Researcher: The target is a HIRAN domain-containing protein from Gemmatimonadota, possibly just one domain of it, and the binder is a nanobody.

Target sequence: MIPPLPQDHPATFRTSVHGTIFADRAARIDQLGEGDALVLIPDPPMEDDPMVWVHLGTGDPLGHLPPEINQWMATWLLRGGSATATVAKLHGHDVPSYKRLIIEITCAQPDT

Starting binder: EVQLVESGGGLVQAGGSLRLSCVASGINVGTHLLAWYRQPPGNERDWVATIYRTFIEYADSVKGRFTVSRDNAKNTLYLQMNSLEPEDTATYYCWDLRYNIWGQGTLVTVSS

Predicted starting complex, target first:
């Protein structure tokens, strides 16, 4: 069962990926192309401040979602929410690291 | 105790098929990100395929030939390998992202 999204939240939206400054993550991001599929993994339910992590299909991490999205999406995914994520835009190293990887997330909605 | 056990490896002629199994215990294959990796003789482990909920991705070298799937009732991950080539010779491992646990591996040898 797909849980409902927060009130008035769009099912499809774009967001930046944070925590991308680390060398291994930055190198993985440099290999990405627009439209590439990514995986959203919520922290285990025992975490006090859970995050939604962004991974390559290989399982290698790239970073995590911003706090305002983590606040609701970590729990939503753990309760059976389902979402897709794709690379929407890539910026070069002239842009701060937390703005370089932009992804598009599409959340599954309850059946009508 | 989390445990992954691969089976189904063996000797097969080029062009043939094999299906590998990975029986999991202590985790739920339906909710975990699971992957197949392979290690050719004398080489590093290479990513093969990942399954996580509805997310499925393959390495370019195996797309169209390999299919990953799971049977939640048997808590088992599968890798169907078709059109096998000598380059597919490797020890095949299943892997769980959450616990970073590997199986012991199953050897696949593809003869020309």
């Amino acid at each position: 069962m797909i849980p409902p999204l927060p009130q008035d939240h769009p099912a499809t939206f774009r967001t930046s990926v944070h925590g991308t400054i680390f060398a291994d993550r930055a190198a993985r991001i440099d290999q990405l192309g627009e439209g590439d599929a990514l995986v959203l993994i919520p922290d285990p339910p025992m975490e006090d401040d859970p995050m939604v992590w962004v991974h390559l299909g290989t399982g290698d991490p790239l970073g995590h979602l911003p706090p305002e999205i983590n606040q609701w999406m970590a729990t939503w995914l753990l309760r059976g929410g389902s979402a897709t994520a794709t690379v929407a835009k890539l910026h070069g190293h002239d842009v701060p690291s937390y703005k370089r990887l932009i992804i598009e997330i599409t959340c599954a909605q309850p059946d009508t | 105790e989390v445990q992954l056990v691969e089976s189904g490896g063996g000797l097969v002629q080029a062009g043939g098929s094999l299906r590998l199994s990975c029986v999991a215990s202590g985790i739920n294959v339906g909710t975990h990100l699971l992957a197949w990796y392979r290690q050719p003789p004398g080489n590093e482990r290479d990513w093969v395929a990942t399954i996580y909920r509805t997310f499925i991705e393959y390495a370019d070298s195996v797309k169209g030939r390999f299919t990953v799937s799971r049977d939640n009732a048997k808590n088992t991950l599968y890798l169907q390998m078709n059109s096998l080539e000598p380059e597919d010779t490797a020890t095949y491992y299943c892997w769980d992202l959450r616990y970073n646990i590997w199986g012991q591996g199953t050897l696949v040898t593809v003869s020309s």

Where is the site?

Modeller: It spans target strand residues V39 to P42 and H55, plus loop residues A37, L38, P44 and L56 to G59. Numbering is sequential along each chain, with no antibody scheme. Every structure and outcome here is computed rather than measured. Each variant is compared with the template, the best design so far.

Researcher: Is Y52R+F55M, in the binder's CDR2, tolerated without loss of affinity?

Modeller: No, predicted affinity falls sharply. In the template, Y52 rests against target V39 and I41, and F55 against target A37, V39 and G57. The variant has no reliable pose. Trading both rings for flexible chains, one charged, probably suits this nonpolar patch poorly.

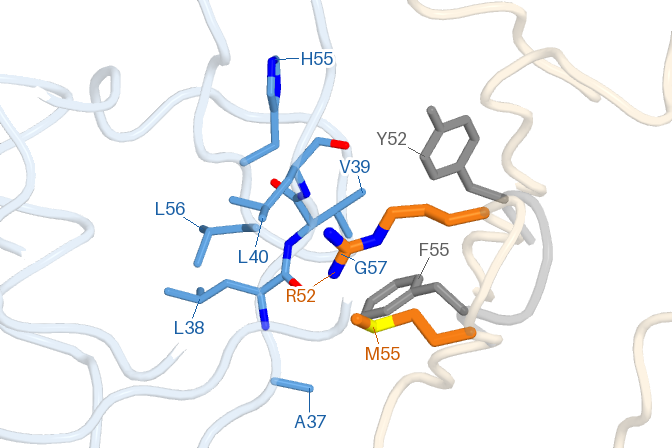
Y52R+F55M overlaid on the template's pose near target A37, V39 and G57, with old side chains gray, new ones orange and target residues blue. Throughout, dashed lines are the polar contacts of just the one model drawn; the text counts only contacts that most of the models share.

Researcher: Describe the binding consequence of T50H+F55Y, also in CDR2.

Modeller: Decline, predicted to be steep. Binder T50 sits against target G57 and hydrogen-bonds to its backbone. Histidine may be too bulky there, while tyrosine brings a hydroxyl to a nonpolar contact. With no trustworthy pose, the two effects can't be separated.

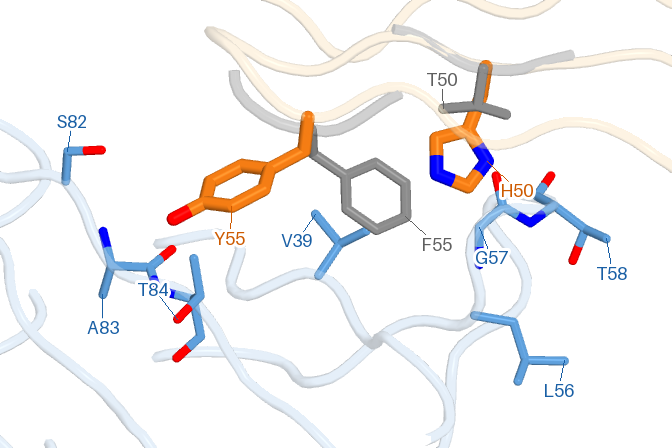
T50H+F55Y overlaid on the template's pose beside target V39, G57 and T58.

Researcher: How does R53F+F55I affect binding strength?

Modeller: Predicted strength decreases greatly, and placement becomes uncertain. R53, in CDR2, only grazes target L77, whereas F55 covers part of the main patch. Branched isoleucine may fit there less well than a flat ring, though the new ring at 53 could also interfere.

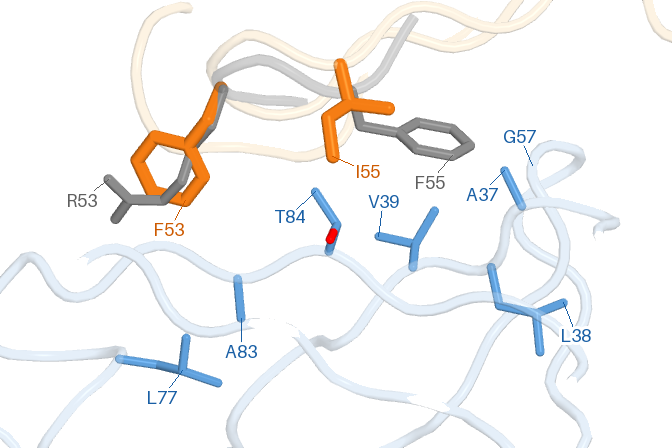
R53F+F55I overlaid on the template's pose near target A37, V39 and L77.

Researcher: Is T50Y+L97A worse at binding than the template?

Modeller: Yes, far worse in the prediction, with no dependable pose. Tyrosine could crowd the spot where T50 meets the backbone of target G57. Alanine also shortens the CDR3 side chain that lies against target H55.

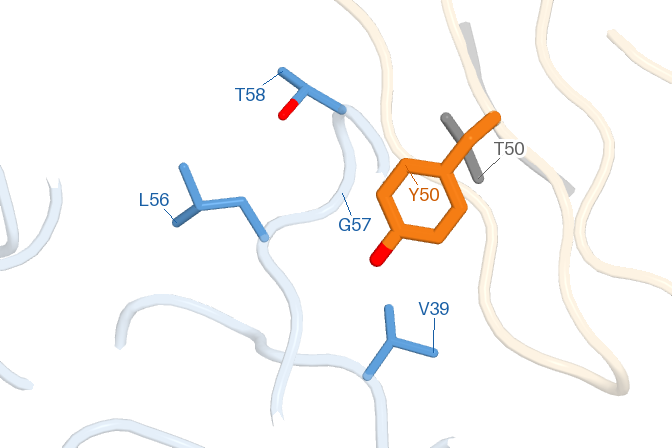
T50Y overlaid on the template's pose beside target L56, G57 and T58.

Researcher: Is F55M+E57F, both in CDR2, tolerated?

Modeller: Yes, with predicted affinity about unchanged. M55 only brushes target L38 and V39, but binder F57 lies against target V39 and G57, where E57 had just skimmed A37. The new ring seems to take over the old one's job. Binder Y52 gains a hydrogen bond to the target L40 backbone, while L33 loses target V39. The template stays.

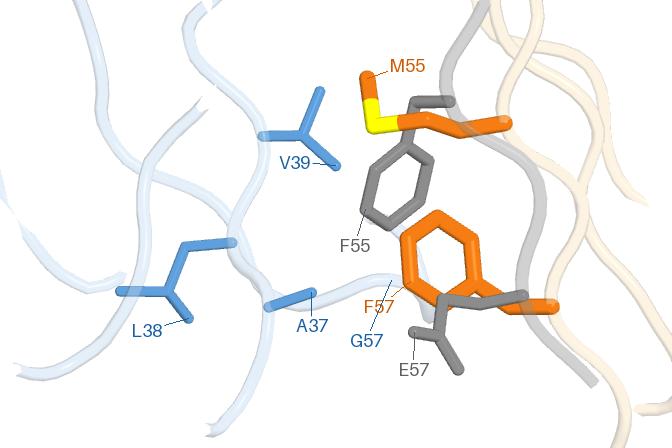
F55M+E57F with target A37, L38, V39 and G57.

Researcher: What follows from Y52L+F55V?

Modeller: Decline, and a large predicted one. Both side chains remain hydrophobic, yet no convincing pose emerges. Smaller, branched groups may not cover target V39 and I41 as the rings do, so hydrophobicity alone seems insufficient.

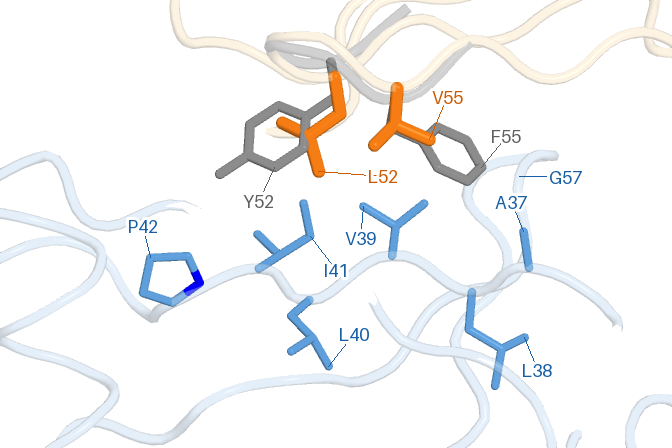
Y52L+F55V overlaid on the template's pose near target V39, I41 and G57.

Researcher: What is the impact of H32N+E57Q?

Modeller: Predicted binding strength increases, and this becomes the template. Position 32, in CDR1, has no steady target contact before or after. Binder Q57 lightly touches target A37, G57 and T58, where glutamate reached only A37. Losing a charge beside this uncharged surface may help, though neither replacement is tested alone. Binder Y52 also gains the bond to the target L40 backbone.

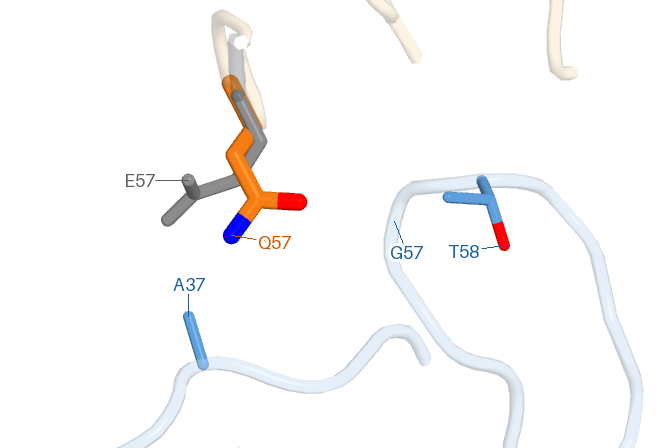
E57Q beside target A37, G57 and T58.

Researcher: Is Y52V+R98Y worse than this new template?

Modeller: Yes, it is predicted to be much worse and can't be placed reliably. Valine lacks both the ring that covers target V39 and I41 and the hydroxyl available to bond with L40. R98, in CDR3, makes only a glancing contact with target P44, so I suspect position 52 more.

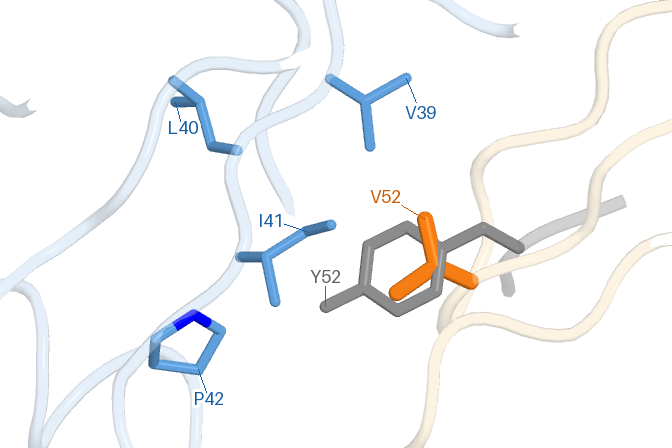
Y52V with target V39, L40, I41 and P42.

Researcher: Does the binder tolerate T50G+Y52F?

Modeller: No, much of the predicted affinity is lost, along with a credible pose. The ring at 52 survives, but both replacements remove a hydroxyl. That may cost the backbone hydrogen bonds to target G57 and L40 together, and glycine could also loosen CDR2.

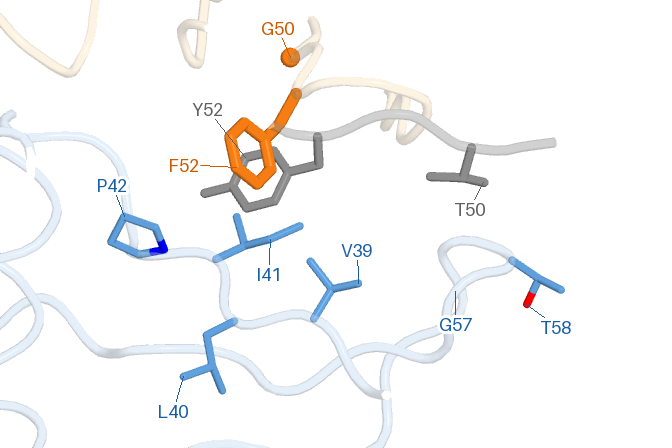
T50G+Y52F near target V39, L40, I41 and G57.

Researcher: A verdict on Y52F+R53F?

Modeller: Decline, predicted to be severe, with the pose unresolved. In this template, binder R53 hydrogen-bonds to the backbone of target L77 and G81, and Y52 to that of L40. Phenylalanine side chains can make none of those bonds, which may contribute.

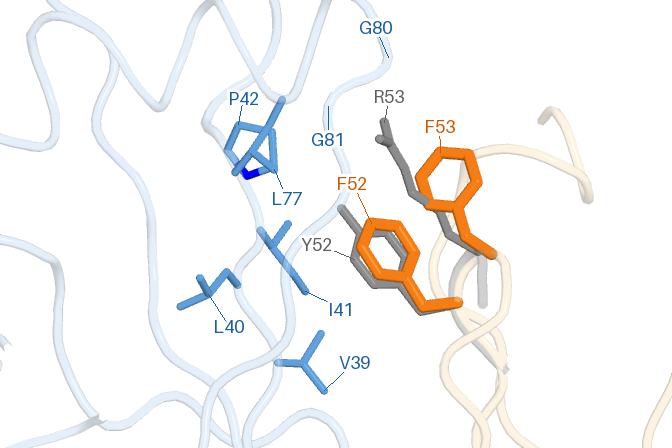
Y52F+R53F overlaid on the template's pose near target L40, I41, L77 and G81.

Researcher: What does L33F+R53G do to binding strength?

Modeller: It increases in the prediction, and both replacements are carried forward. L33, in CDR1, touches target I41, whereas F33 spreads over target V39, I41, G57, T58 and G59. A flat ring plausibly fits the backbone that those glycines leave exposed.

G53 has no steady contact, so the arginine's bonds are gone. Binder Y52 loses its L40 bond, L97 leaves target H55, and T50 keeps its bond to target G57 but no longer nestles against it. The ring's wider coverage may outweigh these losses, though G53 could contribute too.

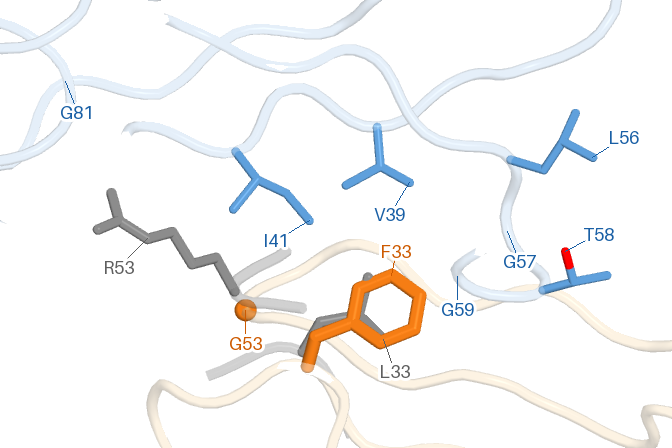
L33F+R53G with target V39, I41, G57, T58, G59 and G81.

Researcher: Is Y52L+R98L worse than that template?

Modeller: Yes, by a wide predicted margin, and no pose is dependable. Binder Y52 still covers target V39 and I41, and R98 now rests against target P44. Leucine is shorter than either and may fall short of both surfaces.

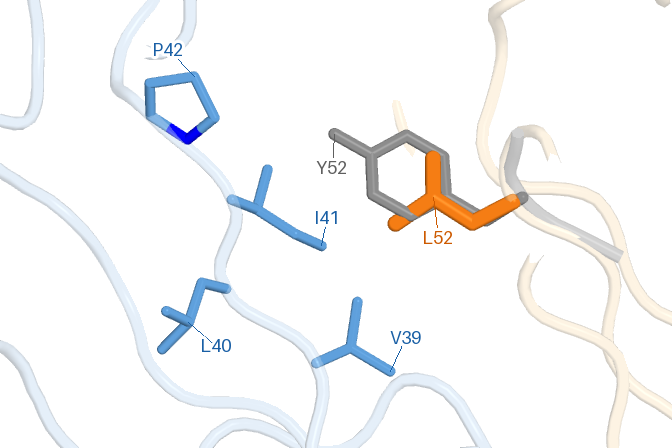
Y52L overlaid on the template's pose beside target V39, I41 and P42.

Researcher: Is affinity kept with T31E+Q57E?

Modeller: No, it is predicted to drop heavily, leaving placement uncertain. T31, in CDR1, has no steady contact, and binder Q57 only skims target A37 and G57, so contacts don't explain this. Added negative charge may be unfavorable, although the starting design has a pose with E57.

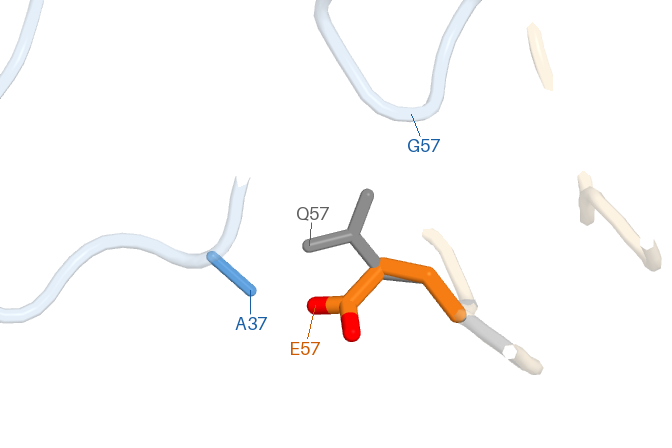
Q57E overlaid on the template's pose beside target A37 and G57.

Researcher: Sum up F33Y+T50S.

Modeller: Decline, a large one in the prediction, without a reliable pose. Binder F33 lies between target I41 and the G57 to G59 loop, where an added hydroxyl may lack room or a partner. Serine could still bond to target G57, but lacks the methyl that may orient threonine.

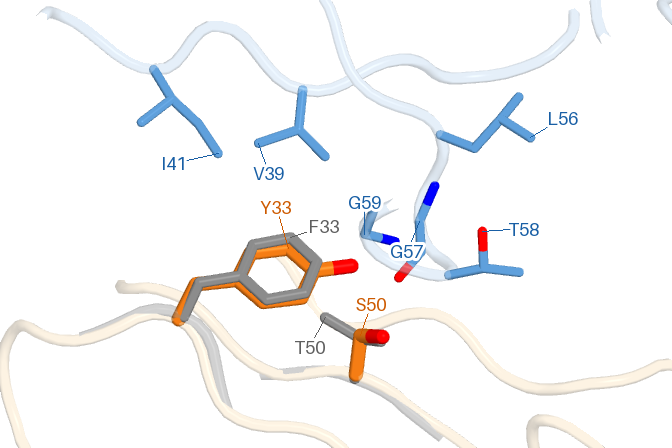
F33Y+T50S overlaid on the template's pose near target I41, G57, T58 and G59.

Researcher: How does binding strength respond to F33D+Y52F?

Modeller: It is predicted to decrease greatly, and no clear pose forms. Aspartate swaps a broad ring for a short, charged group beside target V39 and I41, where shedding water would be costly. Y52 has no L40 bond to lose in this template, so I suspect the aspartate, though Y52F appears only in poor variants.

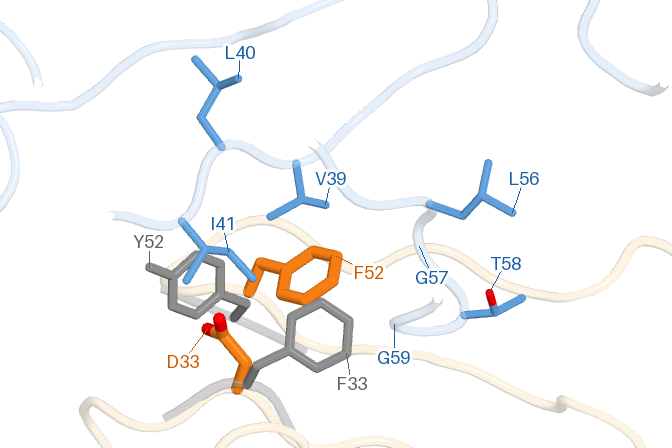
F33D+Y52F overlaid on the template's pose near target V39, I41 and G57.

Researcher: Does T50F+Y52N bind worse than the template?

Modeller: Yes, far worse as modelled, with an uncertain pose. Phenylalanine adds bulk and can't supply threonine's side-chain bond to target G57. Small, polar asparagine would probably leave target V39 and I41 poorly covered.

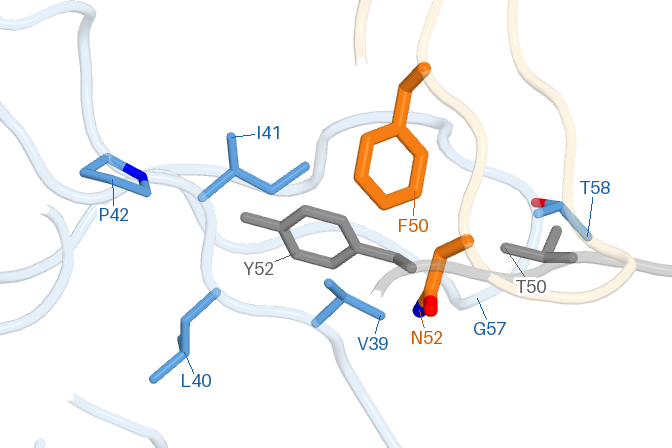
T50F+Y52N with target V39, I41, G57 and T58.

Researcher: Is F33K+R98Y tolerated?

Modeller: No, the predicted loss of affinity is large, and the binder finds no convincing placement. Lysine brings charge and flexibility where F33 lies flat across target V39, I41 and the loop. Tyrosine might also fit target P44 less well than R98 does.

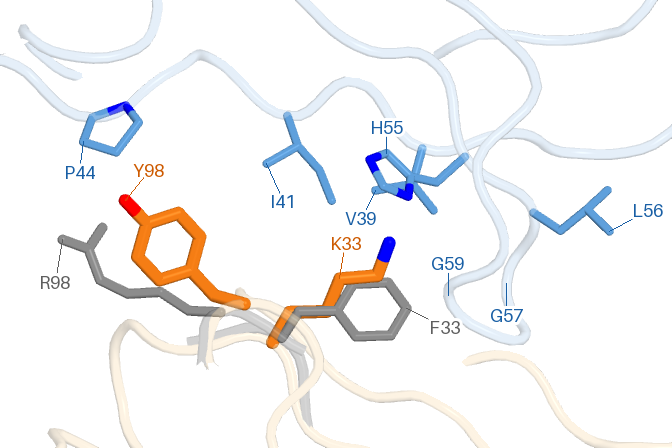
F33K+R98Y overlaid on the template's pose near target V39, I41, P44 and G59.

Researcher: And a verdict on F33Y+F55Y?

Modeller: Decline, predicted to be steep, with no trustworthy pose. Both rings remain, but each gains a hydroxyl where phenylalanine meets target V39 and G57. Burying those groups without partners could be costly, though either one might be responsible.

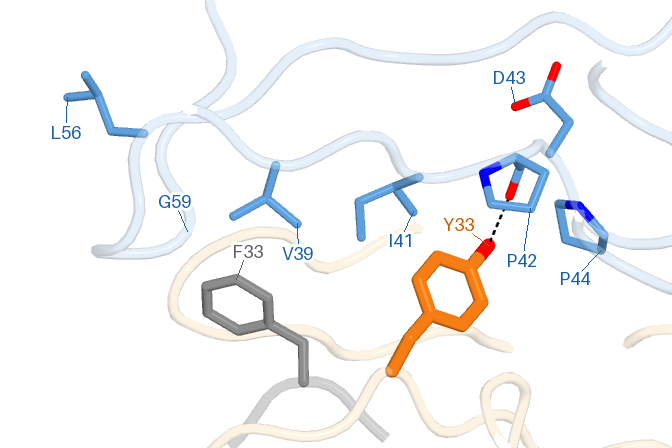
F33Y with target V39, I41, P42 and G59.

Researcher: Which design comes out best overall?

Modeller: The one carrying H32N+L33F+R53G+E57Q. It is predicted to bind far better than the start, with moderate confidence in its interface.

Final binder: EVQLVESGGGLVQAGGSLRLSCVASGINVGTNFLAWYRQPPGNERDWVATIYGTFIQYADSVKGRFTVSRDNAKNTLYLQMNSLEPEDTATYYCWDLRYNIWGQGTLVTVSS

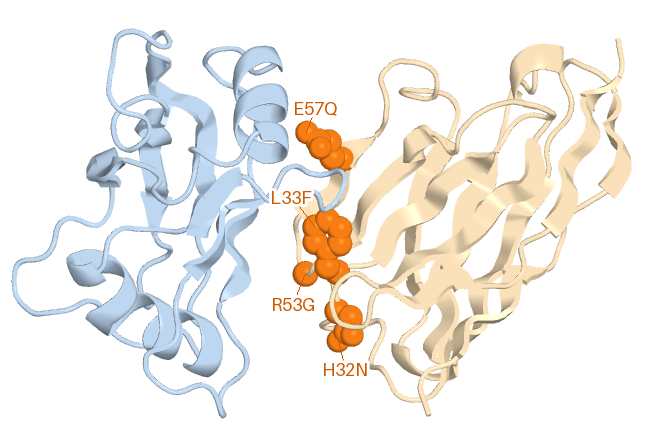
The whole final complex, with the target pale blue, the binder pale orange and side chains that differ from the start as orange spheres.

Researcher: What does this target want from a binder?

Modeller: The predictions favor aromatic cover over target V39, I41 and the G57 to G59 loop, from binder F33, Y52 and F55. A ring at binder 57 may stand in for F55; otherwise neutral glutamine is favored there, alongside N32 and G53.

Binder T50 and framework Y37 hydrogen-bond to the backbone of target G57 and T58, respectively. Around them, binder W47 lies against those same residues, W95 and L97 against target G59, and R98 against target P44. Y37, W47 and W95 are never varied, so their role rests on contacts alone.

The predictions argue against replacing T50 or Y52, putting charge or a hydroxyl at 33, adding a hydroxyl at 55, or pairing glutamates at 31 and 57. Since every variant changes two residues, these preferences for single positions remain inferences.